# Mutating a minibinder against a Halobaculum DUF7344 protein

The target was a DUF7344 domain-containing protein from Halobaculum, possibly one domain of it: MTHTETTPGSAPEQLRELESGEVDDVFDLLGHPQRRYLLDALGTDAPVPIADLVDAIVEGERGARGPAPDAGRADEVKLKLFHSHLPKLEEADVVDCEYGAGTVAVDDPEKLVLMNRLRAVVAEHTT

The starting design was an 87-residue minibinder: MDLEGKSKEEIKEILRERLRIIKKAEKKYEKKIDRYHKRLAEEAIEAAEKLLEKDEFDEETRKKFEVAIDYFDSTIIYYRKEFGENQ

The target site was mostly helical. It included a stretch from Glu76 to Glu91, mixing charged side chains with Leu79, Phe82, His83 and Pro87, and a second segment from Cys97 to Gly102.

All structures and outcomes here were computed, not measured. Each variant was built on the best design so far, called the current lead, and compared with it. The first lead was the starting design, which had no reliable predicted placement on the target.

## 1. Tyr78→Phe

The predicted effect of Tyr78→Phe on target engagement was negligible. The mutation removed a hydroxyl from binder helix 3 while keeping the aromatic ring. Neither design settled into a dependable position, so there were no contacts to compare, and Tyr78 stayed.

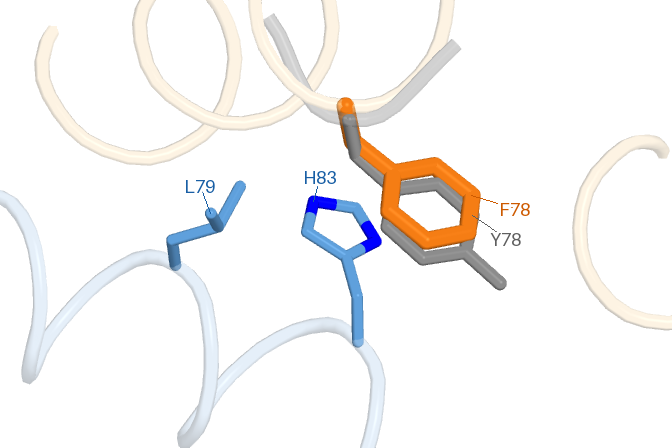
Binder Tyr78→Phe with target Leu79 and His83, showing the old side chain in gray, the new one in orange and target residues in blue. Each close-up shows one of several predicted models, with close polar atoms joined by dashes; the text follows the consensus of the predictions, so the two can differ.

## 2. Ala44→Arg

Carrying Ala44→Arg, the design was predicted to bind about as well as the current lead. A long, positive side chain replaced a methyl group on binder helix 2, but the binding geometry remained uncertain. The mutation was not kept.

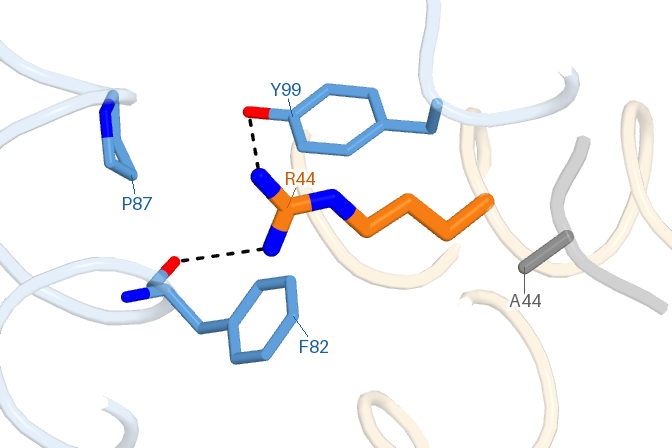
Binder Ala44→Arg with target Phe82, Pro87 and Tyr99.

## 3. Ile77→Val

Once the binder acquired Ile77→Val, the complex was expected to be more stable. A credible arrangement emerged, with the valine on helix 3 resting against target Leu79. Both residues are branched and hydrophobic, but valine is one carbon smaller, which may have let the helix seat more closely. This variant became the current lead.

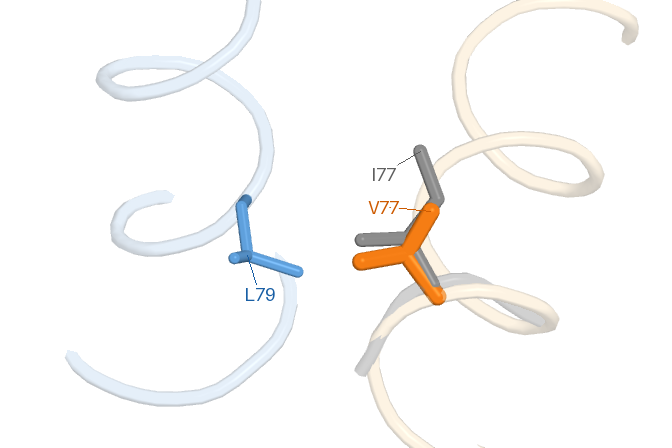
Binder Ile77→Val with target Leu79.

## 4. Arg39→Tyr

Between the current lead and the Arg39→Tyr variant, the better predicted binder was the lead. Arg39, on binder helix 2, had only grazed target Glu90, yet with tyrosine the binder's placement became uncertain. A positive charge near that glutamate may have mattered more than the light contact suggested. Arg39 was retained.

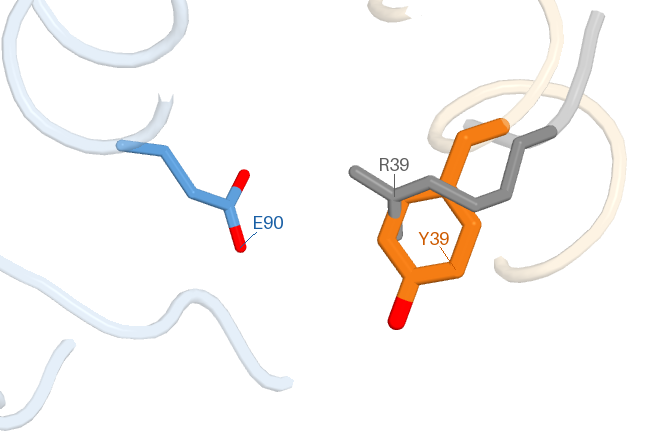
Binder Arg39→Tyr with target Glu90.

## 5. Lys81→Arg

With Lys81→Arg in place, modelled engagement of the target improved. The lysine on binder helix 3 had merely brushed target Leu79, whereas arginine formed a salt bridge with target Glu76. The charge was unchanged, so the benefit probably came from arginine's reach and its broad guanidinium group, which pairs well with a carboxylate. The mutation was carried forward.

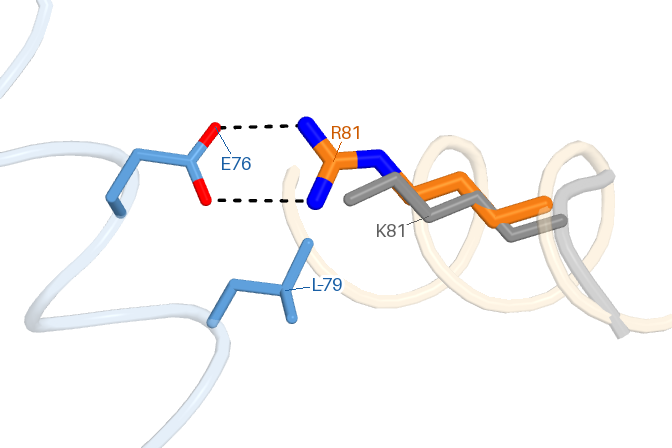
Binder Lys81→Arg with target Glu76 and Leu79.

## 6. His37→Asn

Carrying His37→Asn, the modelled complex appeared less stable than the current lead's. His37, on binder helix 2, had packed against target His83 and hydrogen-bonded to it. Asparagine did both and also bonded to that residue's backbone.

Elsewhere, binder Tyr71 gained packing with target His83, and binder Tyr36 traded its hydrogen bond to target Glu90 for bonding and packing with Glu91. These contacts did not readily explain the decline. His37 stayed.

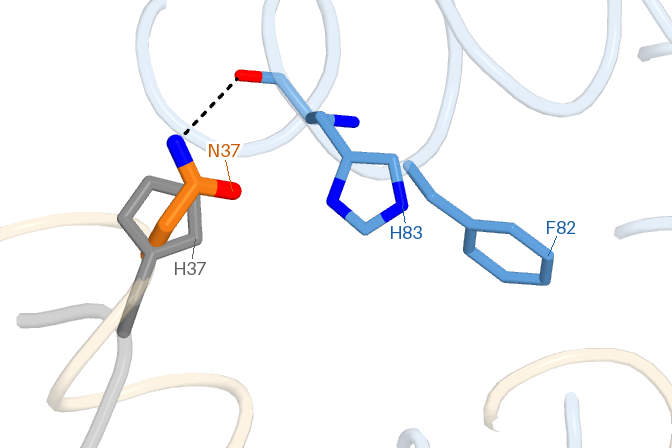
Binder His37→Asn with target Phe82 and His83.

## 7. Asp70→Asn

The predicted effect of Asp70→Asn was a large reduction in target engagement. Asp70, on binder helix 3, had lain against target Lys78 and formed a salt bridge with it. Asparagine has nearly the same shape but no charge, and the variant could no longer be placed reliably, suggesting that the charge helped anchor the helix. The mutation was dropped.

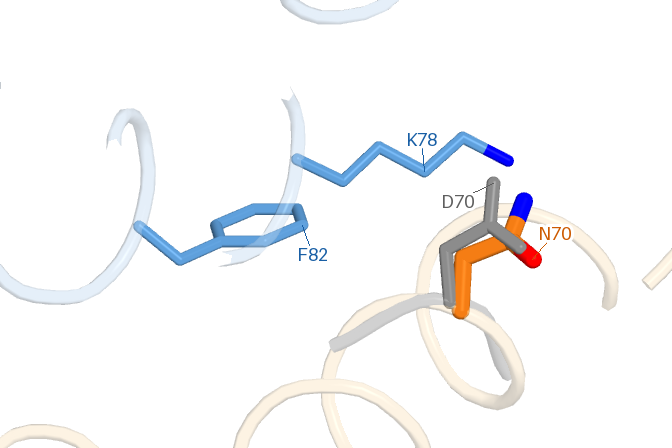
Binder Asp70→Asn with target Lys78 and Phe82.

## 8. Leu51→Val

Carrying Leu51→Val, the design was computed to bind much like the current lead. Neither side chain at this helix 2 position made persistent contact with the target, which probably explained why shortening it mattered little. The lead was unchanged.

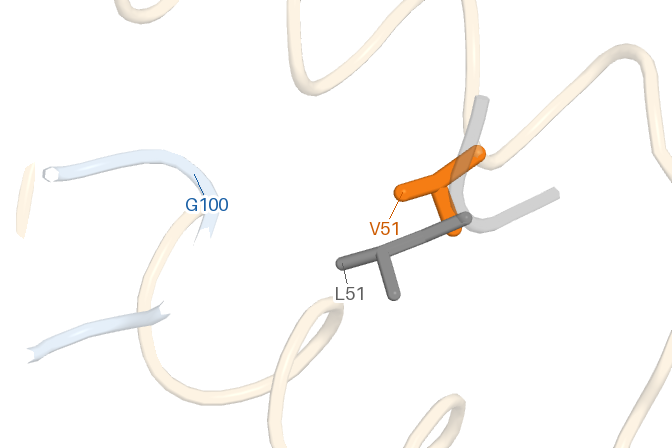
Binder Leu51→Val with target Gly100.

## 9. Asp70→Gly

When the binder acquired Asp70→Gly, the complex was expected to be less stable. The packing and salt bridge with target Lys78 disappeared, leaving only a glancing contact with target Phe82. As with asparagine, losing the negative charge was a plausible cause, although the contacts did not show why glycine cost less. Asp70 remained.

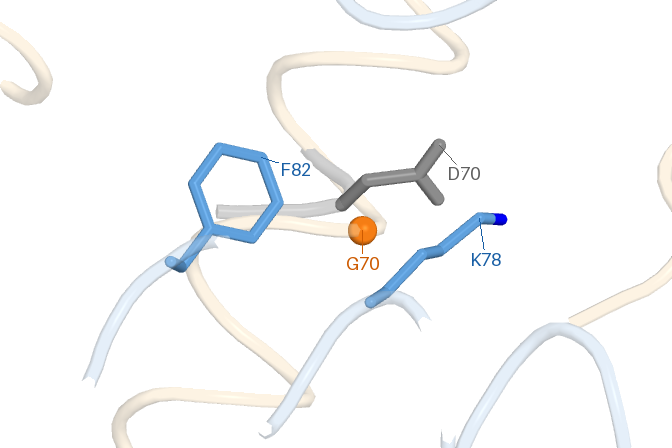
Binder Asp70→Gly with target Lys78 and Phe82.

## 10. His37→Tyr and Tyr78→Leu

Between the current lead and the variant with His37→Tyr and Tyr78→Leu, the lead was by far the better predicted binder. The original residues had met target His83 from separate helices, His37 by bonding and packing, Tyr78 by packing. Changing both left no trustworthy binding arrangement. Disturbing the fit around His83 was a likely cause, but neither mutation could be blamed alone, and both were discarded.

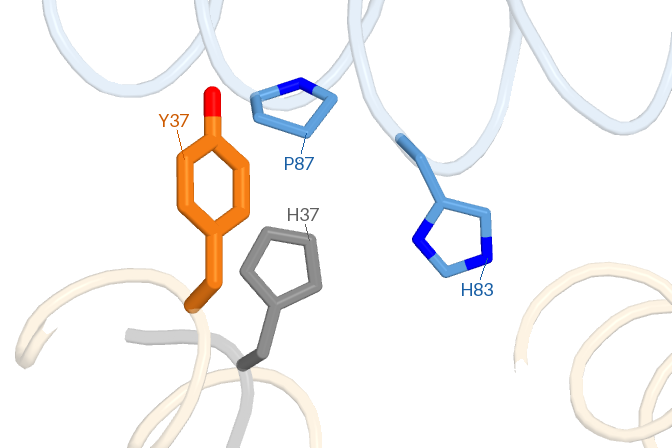
Binder His37→Tyr with target His83 and Pro87.

## 11. Ser74→Ala

With Ser74→Ala in place, predicted engagement was worse than for the current lead. The serine on binder helix 3 had hydrogen-bonded to target His83. Alanine, lacking the hydroxyl, leaned on target Leu79 instead. In this lead, that small hydrophobic contact apparently did not make up for the polar one, and Ser74 was kept.

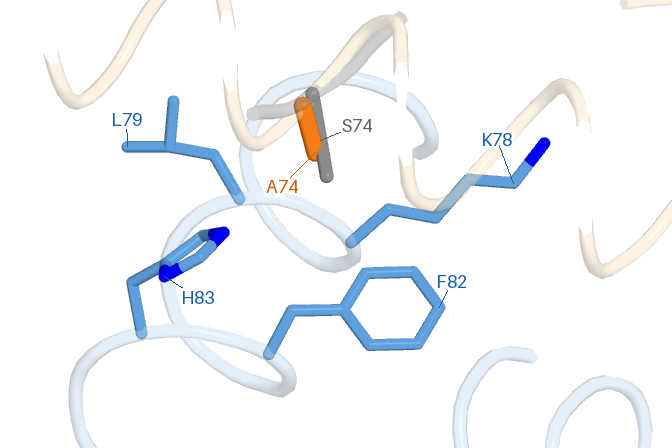
Binder Ser74→Ala with target Lys78, Leu79, Phe82 and His83.

## 12. Ser74→Pro

Carrying Ser74→Pro, the computed complex appeared less stable, and the binder lost its well-defined position. Like alanine, proline could not supply serine's hydrogen bond to target His83. It also lacks a backbone NH and may have distorted helix 3. The lead was unchanged.

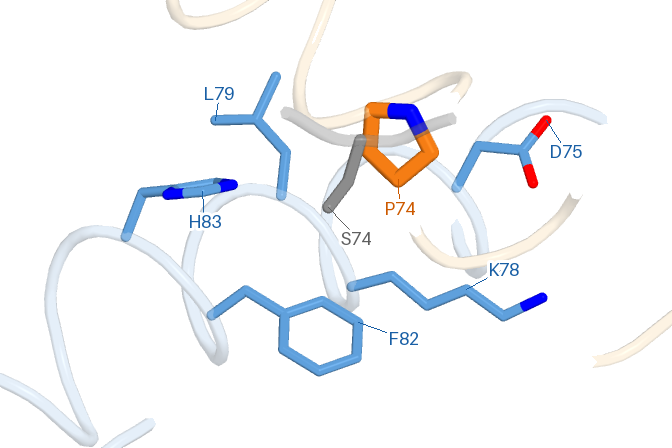
Binder Ser74→Pro with target Asp75, Lys78, Leu79, Phe82 and His83.

## 13. Tyr36→Asp

The predicted effect of Tyr36→Asp was reduced target engagement. From binder helix 2, tyrosine had covered target Pro87 and hydrogen-bonded to target Glu90. Aspartate held no lasting contact. It was probably too short to do either job, and its charge was poorly suited to an acidic neighbour. Tyr36 stayed.

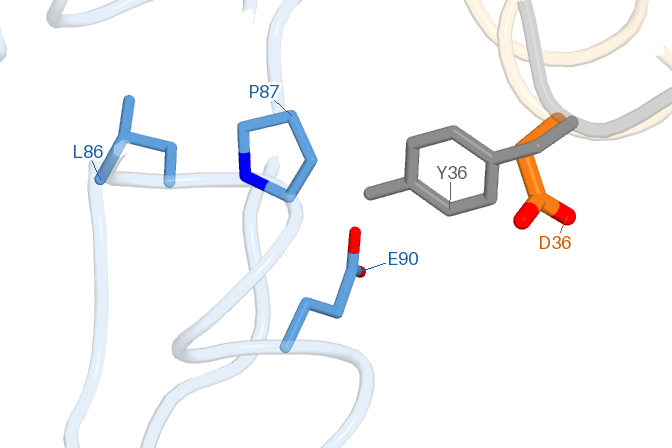
Binder Tyr36→Asp with target Leu86, Pro87 and Glu90.

## 14. Tyr78→Arg

Carrying Tyr78→Arg, the design was predicted to bind about as well as the current lead. Arginine took over tyrosine's packing against target His83, plausibly because its guanidinium group is also flat. Binder His37 lost its bond and packing with His83, without an evident net penalty. The mutation was not adopted.

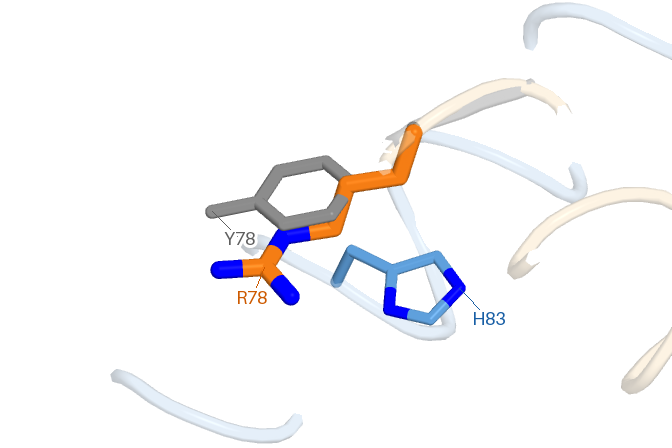
Binder Tyr78→Arg with target His83.

## 15. Met1→Pro

After the binder acquired Met1→Pro, the complex was expected to be about as stable as before. Methionine, in the loop at the binder's N-terminus, had only skimmed target Lys78, and proline made no regular contact. There was apparently little to lose, and the lead was retained.

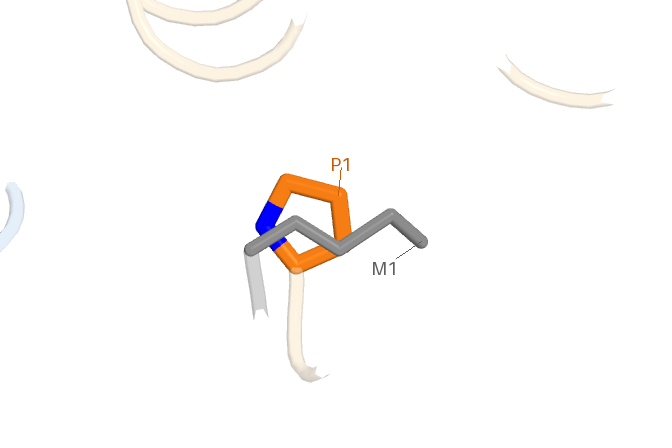
Binder Met1→Pro, with no target residue close enough to be drawn.

## 16. Leu40→Val and Arg80→Glu

Between the current lead and the variant with Leu40→Val and Arg80→Glu, the variant was by far the better predicted binder. On binder helix 2, valine sat against target Tyr99, as leucine had. On helix 3, neither arginine nor glutamate at position 80 touched the target consistently.

The contacts therefore did not explain the gain. A closer fit of the smaller valine or a shift in charge balance was possible, but neither mutation was tested alone. Both were carried forward.

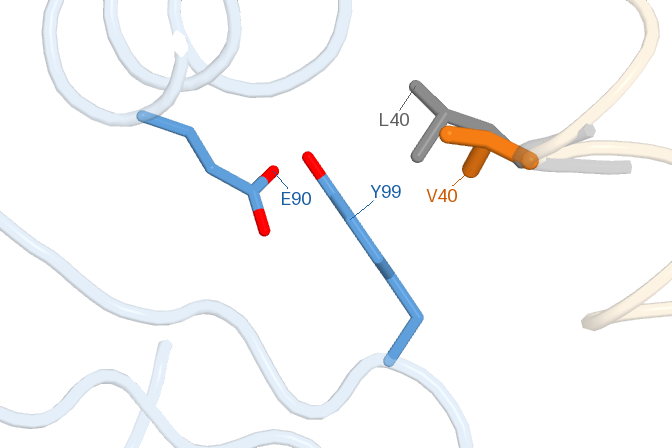
Binder Leu40→Val with target Glu90 and Tyr99.

## 17. Ala47→Gln and Tyr78→Arg

With Ala47→Gln and Tyr78→Arg in place, predicted engagement was far worse than for the current lead. On binder helix 2, glutamine pressed against target Gly100, which alanine had only just reached. Arg78 again preserved packing with target His83 while binder His37 lost its contacts there.

Because Tyr78→Arg alone had been roughly neutral, crowding by glutamine was a reasonable suspect. That test used an earlier lead, however, so the inference was uncertain. Neither mutation was kept.

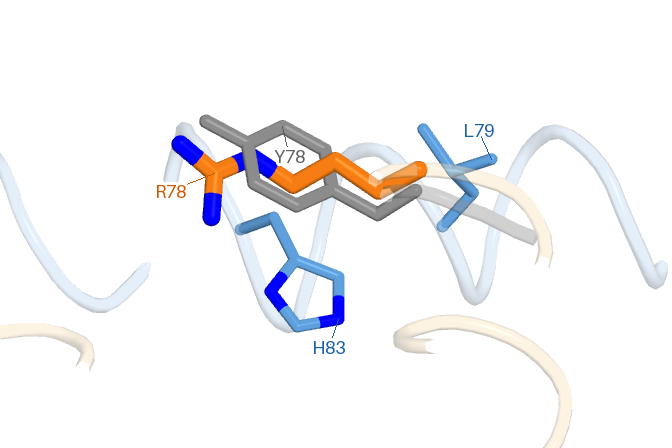
Binder Tyr78→Arg with target Leu79 and His83.

## 18. Ala44→Met

Carrying Ala44→Met, the modelled complex appeared more stable than the current lead's. Alanine on helix 2 had made no sustained target contact, whereas methionine's flexible, nonpolar chain reached the ring of target Tyr99. Binder Ala47 also settled against target Gly100.

The new packing apparently outweighed the loss of binder Val67's contact with target Gly102 and binder Ser74's hydrogen bond to target His83. Arginine, also long, had not helped at position 44, but it was charged and was tested before the binder had a defined placement. Met44 was kept.

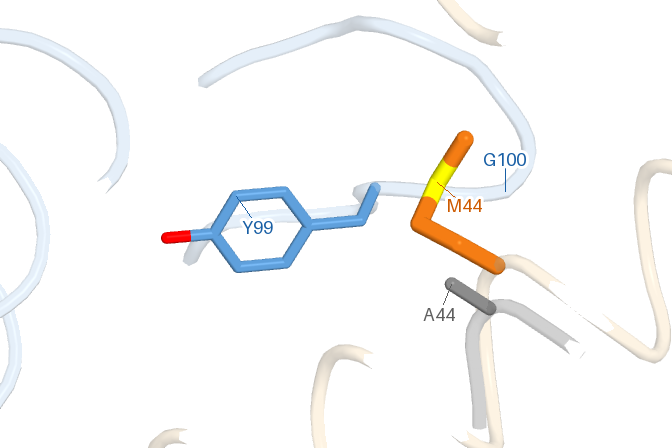
Binder Ala44→Met with target Tyr99 and Gly100.

## The final design and what the target wants

The best design combined Leu40→Val, Ala44→Met, Ile77→Val, Arg80→Glu and Lys81→Arg. It was predicted to bind far better than the start, through a confidently modelled interface.

Its sequence was: MDLEGKSKEEIKEILRERLRIIKKAEKKYEKKIDRYHKRVAEEMIEAAEKLLEKDEFDEETRKKFEVAIDYFDSTIVYYEREFGENQ

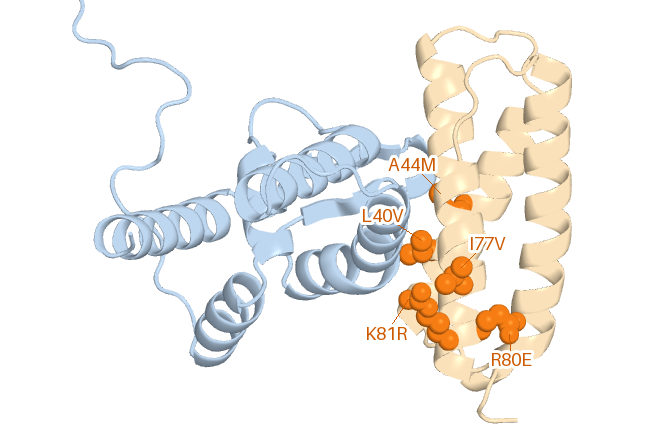
The whole final complex, with the target in pale blue, the binder in pale orange and side chains that differ from the start as orange spheres.

The predictions favored complementary charges at separate points along the interface. Binder Asp70 formed a salt bridge with target Lys78, binder Arg81 with target Glu76, and binder Arg39 with target Glu90. One possible liability remained untested: binder Glu43 hydrogen-bonded to the backbone of target Tyr99 and Gly100 but lay close to the like charge of target Glu98.

Nonpolar contacts appeared to depend on size. The models favored binder Val77 against target Leu79, binder Val40 and Met44 against target Tyr99, and tentatively the small binder Ala47 against target Gly100. Binder Tyr36 offered both a ring for target Pro87 and hydrogen bonds to target Glu90 and Tyr99, while binder Tyr71 covered target Phe82.

Target His83 was surrounded by binder His37 and Thr75, which bonded and packed with it, and by binder Tyr78, which supplied further packing. Binder Ser74 was preferred to alanine or proline, although it ended up against target Leu79 without its earlier hydrogen bond.

On the binder, the predictions argued against removing the charge at positions 39 or 70, replacing His37, shortening Tyr36 to an acid, or putting proline at position 74 within helix 3.